# Mutating a nanobody against glutaredoxin

The target was glutaredoxin from Pseudomonadota.

Target sequence: MAKVEIYTRQTCGFCVRAKMLLQQKQVEFSEISIDEFPEKRAEMIERSQGRMTVPQIFINDKPIGGCDDLFDLHYDGSLDALLNK

Starting nanobody, numbered sequentially along the chain: DVQLVESGGGLVQPGGSLRLSCAASGFTFSKYAMGWFRQAPGKEREFIGAIRRSGRVYYYAVSEKGRFTISRDNSKNTLYLQMNSLRPEDTAVYYCAARKVAYGYLTDEDDYDYWGQGTLVTVSS

Modelled complex:
């Protein structure tokens, strides 16, 4: 099973869209709210090599990017392989 | 029969610009994601960024997004890397690589199926 993490904020439409895709794929994922846990914002920035926006998605500790990056993987067929390894 | 051939490398002064090209043959270019990597002397090969079939680019570091631009022209089977504001630490052999879209991670060199021979970029006074 893949380890999936997503950094989010409240009232974030792209975060909702990304989570909906992950839920559609029926994967368990850890949601890390940078609003609830402000120290996690610095963690997100470090792990994403300087990205300050949400969402930031990690699969098996590898940076995927944001919502658009996740959907690009979905449309090119790579996302299912990453999630079902 | 798959070939990836990088060109456009050379000697450039700090602050200068270079445009690298990667000519592809032997596969359906438009169906592959393409990546740029570099290897500086004495260092491990590092990922610069990749461009998906859609044309969407993922850069490893946000700072490189500001200086480097990756693009592709599917009608010419060519991948490009425009490098601006070059620094001595950008001195490296630059490699293009191609991968199938159905597995792996854009950031992992082990997930790329085909590799070019590299083109040397030297940034020096």
């Amino acid at each position: 099973m893949a380890k999936v993490e997503i950094y989010t904020r409240q009232t974030c439409g792209f975060c909702v869209r990304a989570k909906m895709l992950l839920q559609q794929k029926q994967v368990e994922f850890s949601e890390i709210s940078i609003d609830e846990f402000p120290e996690k914002r610095a963690e997100m920035i470090e792990r994403s090599q300087g990205r300050m926006t949400v969402p930031q998605i990690f699969i098996n500790d590898k940076p995927i990017g944001g919502c658009d990056d996740l959907f690009d993987l979905h449309y090119d067929g790579s996302l299912d392989a990453l999630l079902n390894k | 029969d798959v070939q990836l051939v990088e060109s456009g490398g050379g000697l450039v002064q700090p602050g200068g610009s270079l445009r690298l090209s990667c000519a592809a043959s032997g596969f359906t270019f438009s169906k592959y994601a393409m990546g740029w990597f570099r290897q500086a002397p004495g260092k491990e090969r590092e990922f610069i960024g990749a461009i998906r079939r859609s044309g969407r680019v993922y850069y490893y570091a946000v700072s490189e997004k500001g200086r480097f631009t990756i693009s592709r022209d599917n009608s010419k089977n060519t991948l490009y890397l425009q490098m601006n504001s070059l620094r001595p630490e950008d001195t490296a052999v630059y490699y293009c690589a191609a991968r199938k879209v159905a597995y792996g991670y854009l950031t992992d060199e082990d997930d790329y199926d085909y590799w070019g021979q590299g083109t040397l970029v030297t940034v020096s006074s």

Every structure and binding outcome described here came from prediction, and none was measured.

## Design 1: A102K+Y105S

Both mutations lay in the nanobody's CDR3. Ala102 only grazed the target's Gly77, Ser78 and Ala81, whereas Tyr105 hydrogen-bonded to target Asn60 and rested against Lys62, Ile64 and Leu82.

The pair was predicted to be damaging, and the starting nanobody remained the baseline. No reliable model of the complex emerged. Removing a large ring from a partly hydrophobic patch was a plausible cause, but the new lysine could also have contributed.

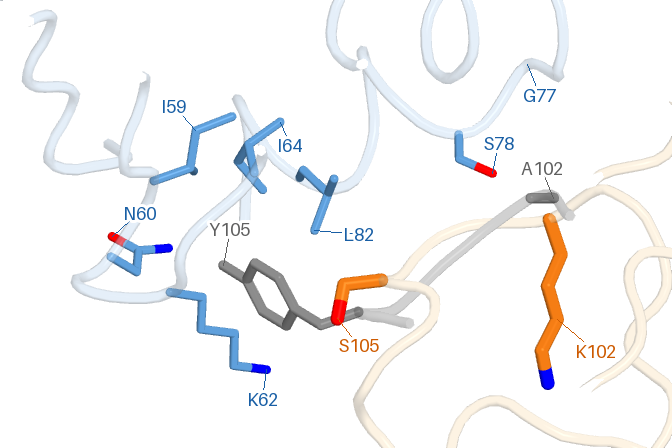
A102K+Y105S near target Asn60, Lys62, Ile64, Ser78 and Leu82, with old side chains in gray, new ones in orange and target residues in blue. Dashes in these pictures mark polar contacts in a single prediction; the discussion ignores those that don't recur across predictions.

## Design 2: R56K

In CDR2, Arg56 formed salt bridges with Asp68, Asp69 and Asp72 on an acidic helix of the target, and also packed against Asp68 and Asp72.

Lysine was predicted to be damaging and was not kept. The variant could not be placed with confidence. Since the positive charge was preserved, the site probably depended on arginine's broad guanidinium group, which can span neighbouring carboxylates better than a single amine.

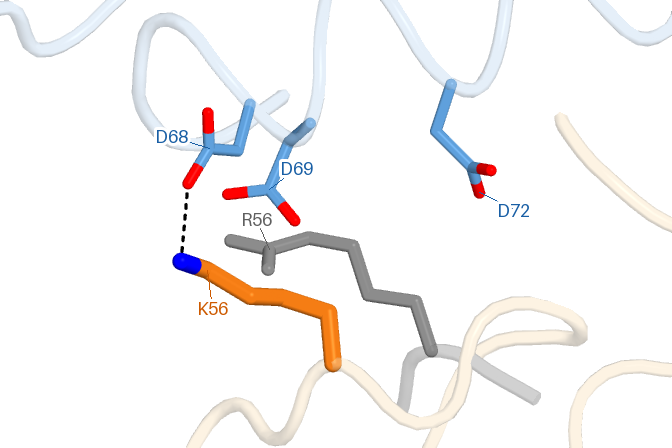
R56K beside target Asp68, Asp69 and Asp72.

## Design 3: R52N

Arg52, also in CDR2, faced the same target helix, making a salt bridge with Asp69 and leaning on Asp72.

Predictions marked the asparagine as damaging, so the baseline stood. There was no trustworthy pose to inspect, but a short, neutral amide cannot form a salt bridge and may have fallen short of the helix altogether.

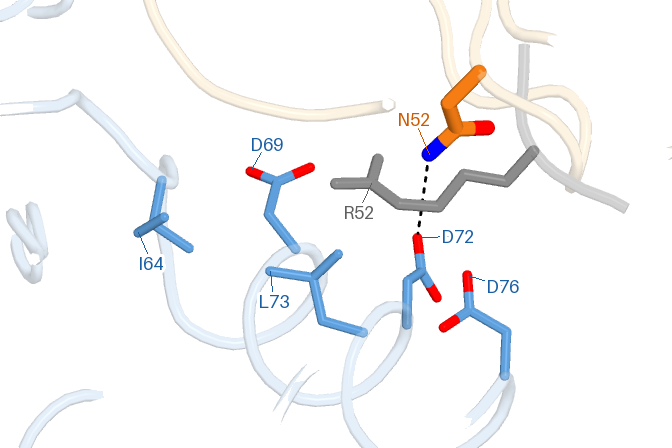
R52N with target Ile64, Asp69, Asp72, Leu73 and Asp76.

## Design 4: R99I

This mutation put a branched hydrophobic residue in place of CDR3's Arg99, which had no persistent contact with the target.

It was predicted to be advantageous, and the design became the baseline. Ile99 made no lasting contact either. Elsewhere, the nanobody's Tyr103 gained a backbone hydrogen bond to target Lys85, and its Arg56 traded the salt bridge with target Asp69 for packing against that residue. An indirect effect on the shape of CDR3 was possible, though contacts at position 99 did not explain the gain.

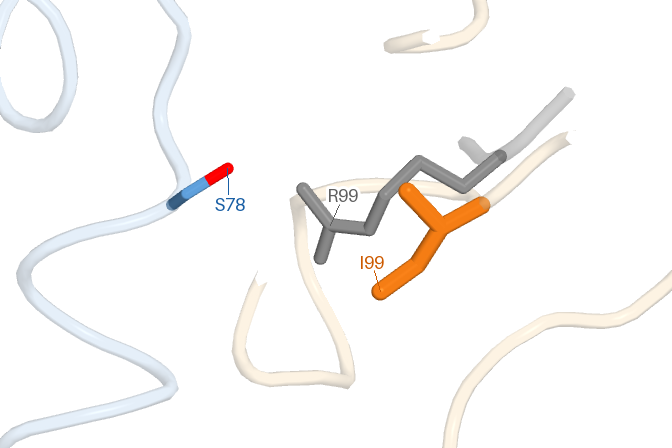
R99I shown with target Ser78.

## Design 5: V101Y

Val101 in CDR3 sat against target Asp76 and made a backbone hydrogen bond to Ser78.

Tyrosine here was predicted to be severely damaging and was dropped. The modelling gave no dependable binding mode. The ring may have been too bulky for a place where the loop ran close to the target.

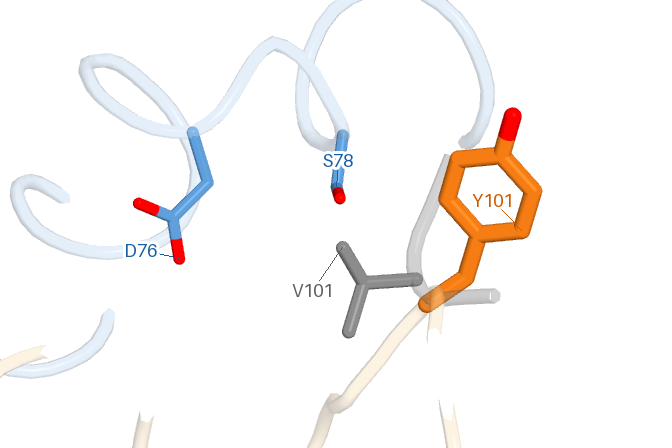
V101Y next to target Asp76 and Ser78.

## Design 6: Y58T

In the baseline, Tyr58 of CDR2 lay against the target's loop residue Arg51 and strand residue Gly65.

The change to threonine was predicted to be highly damaging, and tyrosine stayed. No convincing complex was obtained. Threonine retained a hydroxyl, which suggested that the ring's reach and flat surface were what mattered.

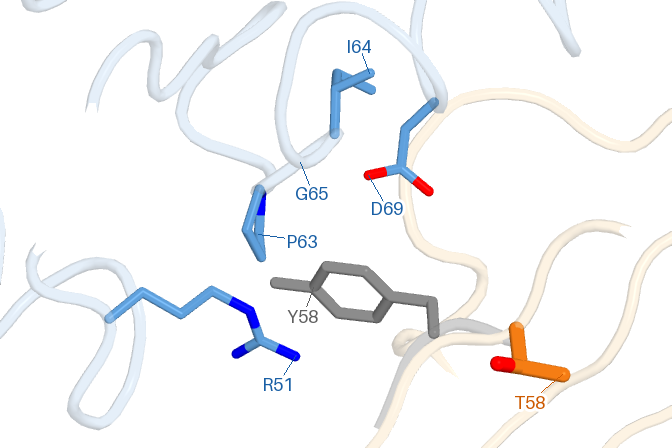
Y58T laid onto the earlier design's pose, with target Arg51, Pro63, Ile64 and Gly65.

## Design 7: Y105P

Proline replaced CDR3's Tyr105, which by now covered target Ile59, Lys62, Ile64 and Leu82 while still hydrogen-bonding to Asn60.

This was predicted to be very damaging, leaving the baseline as it was. The nanobody's position on the target became uncertain. Proline both removes the aromatic surface and restricts the backbone, and either could have been responsible.

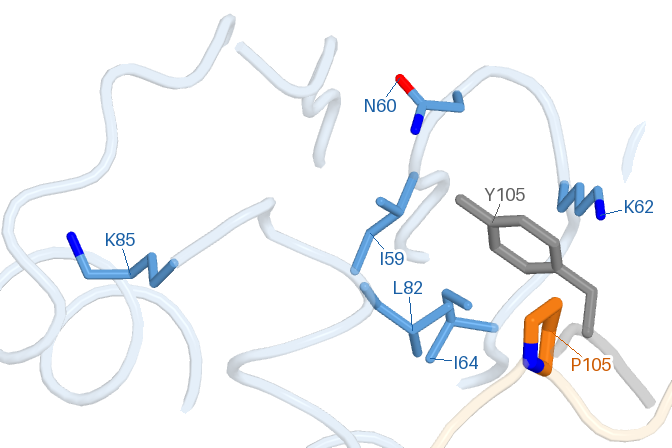
Y105P among target Ile59, Asn60, Lys62, Ile64 and Leu82.

## Design 8: Y58I

Here the nanobody's Tyr58, packed against target Arg51 and Gly65, gave way to a purely aliphatic side chain.

Isoleucine was predicted to be strongly damaging and was discarded. As with threonine, no credible pose resulted. Hydrophobicity alone was apparently insufficient, perhaps because a short, β-branched residue cannot lie across an arginine and the exposed backbone of a glycine as a ring can.

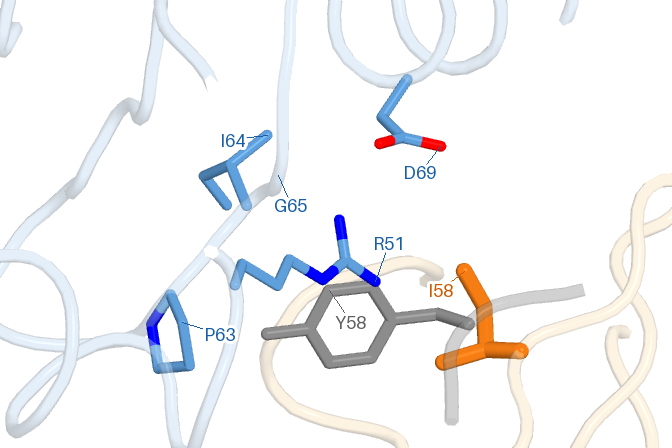
Y58I facing target Arg51, Pro63, Ile64 and Gly65.

## Design 9: Y105D

This design put a carboxylate where the nanobody's Tyr105 had touched target Ile59, Asn60, Lys62, Ile64 and Leu82.

The predicted effect was severely damaging, and the R99I design remained the baseline. No reliable arrangement of the complex was found. Although target Lys62 offered an opposite charge, a small, strongly hydrated side chain was probably a poor match for the surrounding isoleucines and leucine.

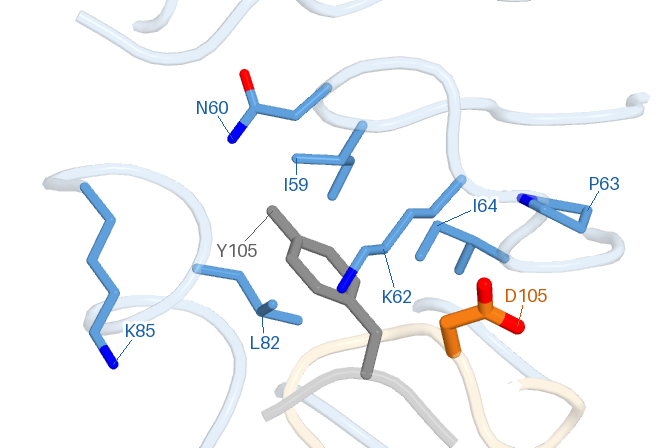
Y105D with target Ile59, Asn60, Lys62, Ile64, Leu82 and Lys85.

## Design 10: V101E+Y105F

Two CDR3 residues changed together. Val101 had contacted target Asp76 and, through a backbone hydrogen bond, Ser78. Tyr105 had occupied the target's patch around Ile64 and hydrogen-bonded to Asn60.

The combination was predicted to be advantageous, and both mutations entered the baseline. Phe105 lost the hydrogen bond but kept the packing against target Ile59, Lys62, Ile64 and Leu82, implying that the hydroxyl was dispensable. Glu101 lay against target Leu73, with its negative charge close to that of Asp76.

Nearby, the nanobody's Arg53 gained a salt bridge with target Asp76, while its Ser54 and Ala102 settled against target Asp72 and Ser78, respectively. A closer fit along the helix may have outweighed the charge repulsion, but neither mutation could be credited alone.

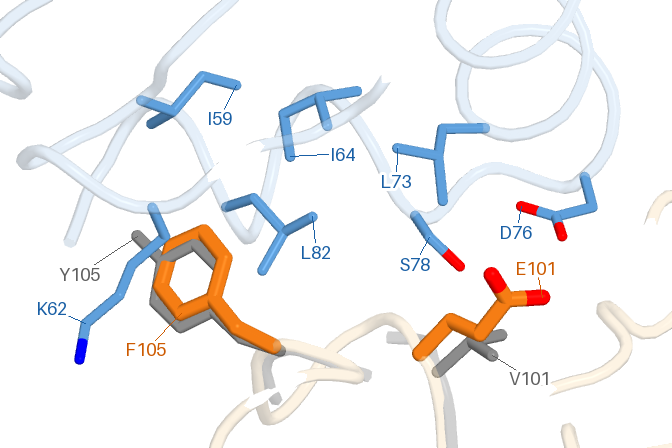
V101E+Y105F with target Ile59, Lys62, Ile64, Leu73, Asp76 and Leu82.

## Design 11: R53K+K100E

Arg53 in CDR2 held a salt bridge with target Asp76, while Lys100 in CDR3 had no stable partner on the target.

Together these mutations were predicted to be advantageous and were carried forward. Lys53 preserved the salt bridge and also packed against Asp76, whereas Glu100 made no consistent contact. The added packing may have helped, or the charge reversal may have influenced CDR3 indirectly; the two were never tested apart.

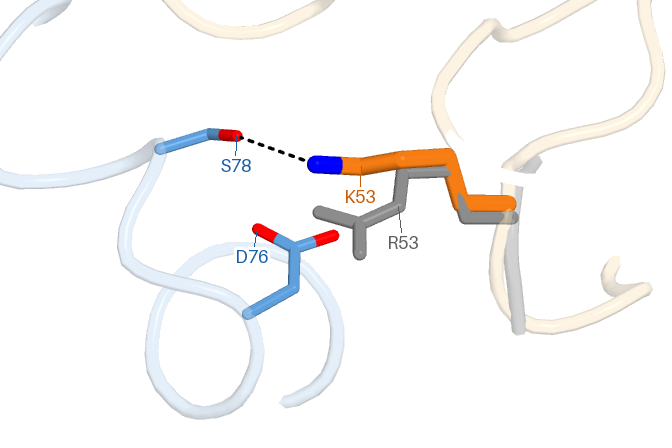
R53K beside target Asp76 and Ser78.

## Design 12: F105M

Methionine replaced the nanobody's Phe105, whose ring rested on target Ile59, Lys62, Ile64 and Leu82.

The substitution was predicted to be highly damaging, so phenylalanine was retained. The complex could no longer be modelled with confidence. Methionine is hydrophobic but flexible, and together with the proline and aspartate results this pointed to a need for a rigid aromatic face.

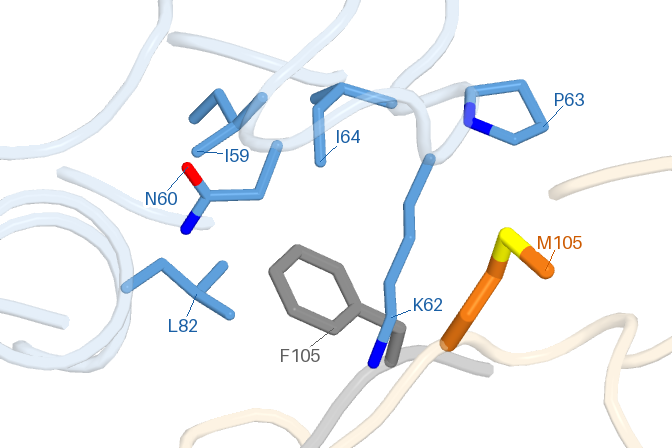
F105M among target Ile59, Lys62, Ile64 and Leu82.

## Design 13: R56Y+Y59E

Within CDR2, Arg56 packed along target Asp68, Asp69 and Asp72, forming salt bridges with Asp68 and Asp72. Tyr59 made a backbone hydrogen bond to target Arg51.

Prediction rated the pair as strongly damaging, and neither mutation was kept. No dependable pose emerged. Removing a cation from the acidic helix was the likelier cause, given that even lysine had fared poorly at position 56, although a contribution from Glu59 could not be excluded.

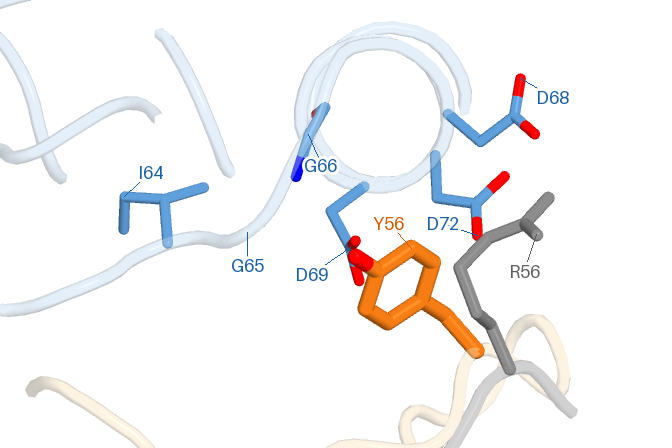
R56Y superimposed on the earlier design's pose, with target Asp68, Asp69 and Asp72.

## Design 14: E101Y+F105Y

Both CDR3 positions became tyrosine. Glu101 had touched target Leu73 near Asp76, and Phe105 had covered target Ile59, Lys62, Ile64 and Leu82.

The design was predicted to be very damaging and was set aside. Its binding mode was unresolved. Tyr105 had been present in earlier baselines, whereas Tyr101 had been harmful by itself, so suspicion fell mainly on the ring at position 101.

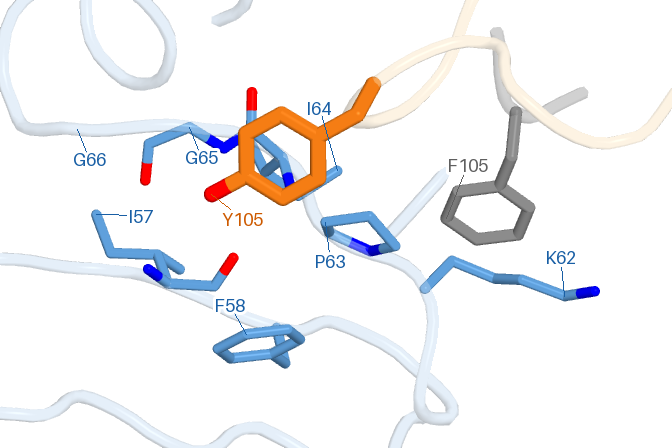
F105Y laid onto the earlier design's pose, with target Lys62, Pro63, Ile64 and Gly65.

## Design 15: S54K+Y58V

In CDR2, Ser54 nestled against target Asp72 and hydrogen-bonded to it. Tyr58 by this stage spanned target Arg51, Pro63, Ile64 and Gly65.

These mutations were predicted to be severely damaging, and the baseline held. The modelling yielded no convincing complex. Valine probably shared the shortcomings of threonine and isoleucine at position 58. Lysine might also have crowded target Asp72 despite its complementary charge, but its own effect was unknown.

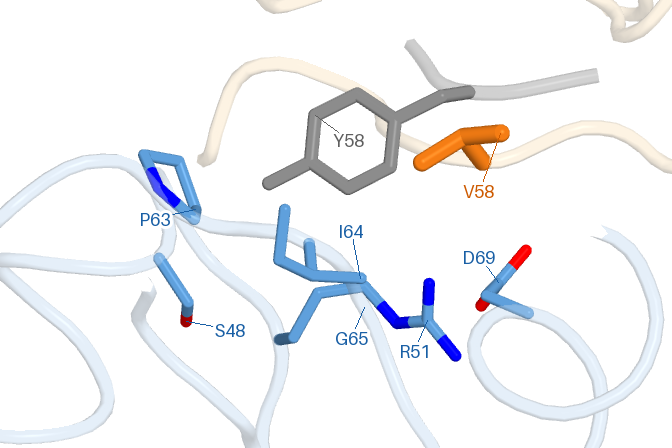
Y58V near target Arg51, Pro63, Ile64 and Gly65.

## Design 16: R52T+E101Q

CDR2's Arg52 formed a salt bridge with target Asp69, packed against Asp69 and Leu73, and hydrogen-bonded to the backbone of Ile64. CDR3's Glu101 also touched Leu73, close to Asp76.

The pair was predicted to be highly damaging and was not adopted. No reliable placement was found. Glutamine would have removed the repulsion from target Asp76 with little change in size, so the loss of Arg52 seemed the likelier cause, in keeping with R52N, though this design did not isolate it.

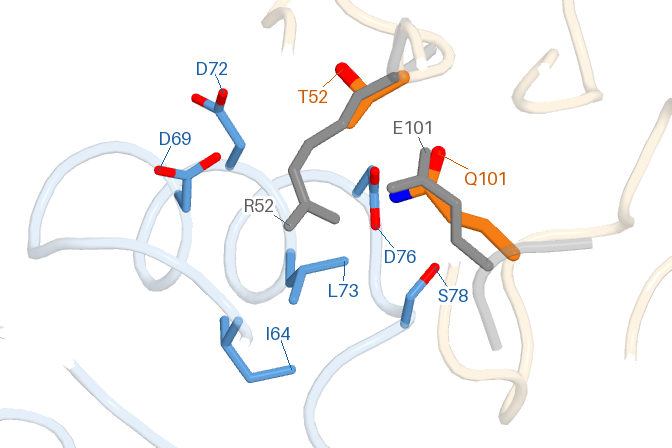
R52T+E101Q overlaid on the earlier design's pose, with target Ile64, Asp69, Leu73 and Asp76.

## The final design and what the target wanted

The best design overall was design 11, which carried R53K+R99I+K100E+V101E+Y105F. It was predicted to be far better than the starting nanobody, although confidence in its modelled interface was only moderate.

Final sequence: DVQLVESGGGLVQPGGSLRLSCAASGFTFSKYAMGWFRQAPGKEREFIGAIRKSGRVYYYAVSEKGRFTISRDNSKNTLYLQMNSLRPEDTAVYYCAAIEEAYGFLTDEDDYDYWGQGTLVTVSS

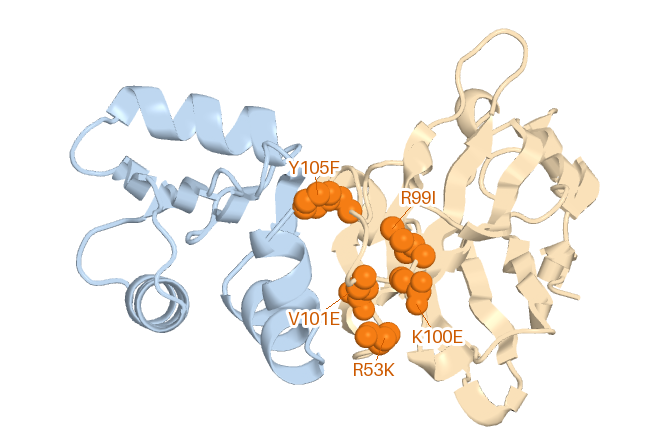
The whole final complex, with the target in pale blue, the nanobody in pale orange and the side chains that differ from the start as orange spheres.

The predictions favored a basic CDR2 against the target's acidic helix, with Arg52 at Asp69, Arg56 at Asp68 and Asp72, and lysine or arginine at position 53 for Asp76. They also favored aromatic rings at two nanobody positions: Tyr58 across target Arg51 and the Pro63 to Gly65 strand, and Phe105, or tyrosine in the earlier baselines, on target Ile59, Lys62, Ile64 and Leu82.

Around that core, the nanobody's Tyr59, Tyr60 and Val62 made backbone hydrogen bonds with the target's Gln49 to Arg51 loop, and its Asp108 paired with target Lys62, though none of these was tested singly. Isoleucine was preferred to arginine at position 99 without any lasting target contact, while the glutamates at 100 and 101 were favored only as members of pairs.

The predictions argued against replacing Arg52 or Arg56, even with lysine in the latter case, against non-aromatic residues at 58 or 105, even hydrophobic ones, and against a bulky tyrosine at 101.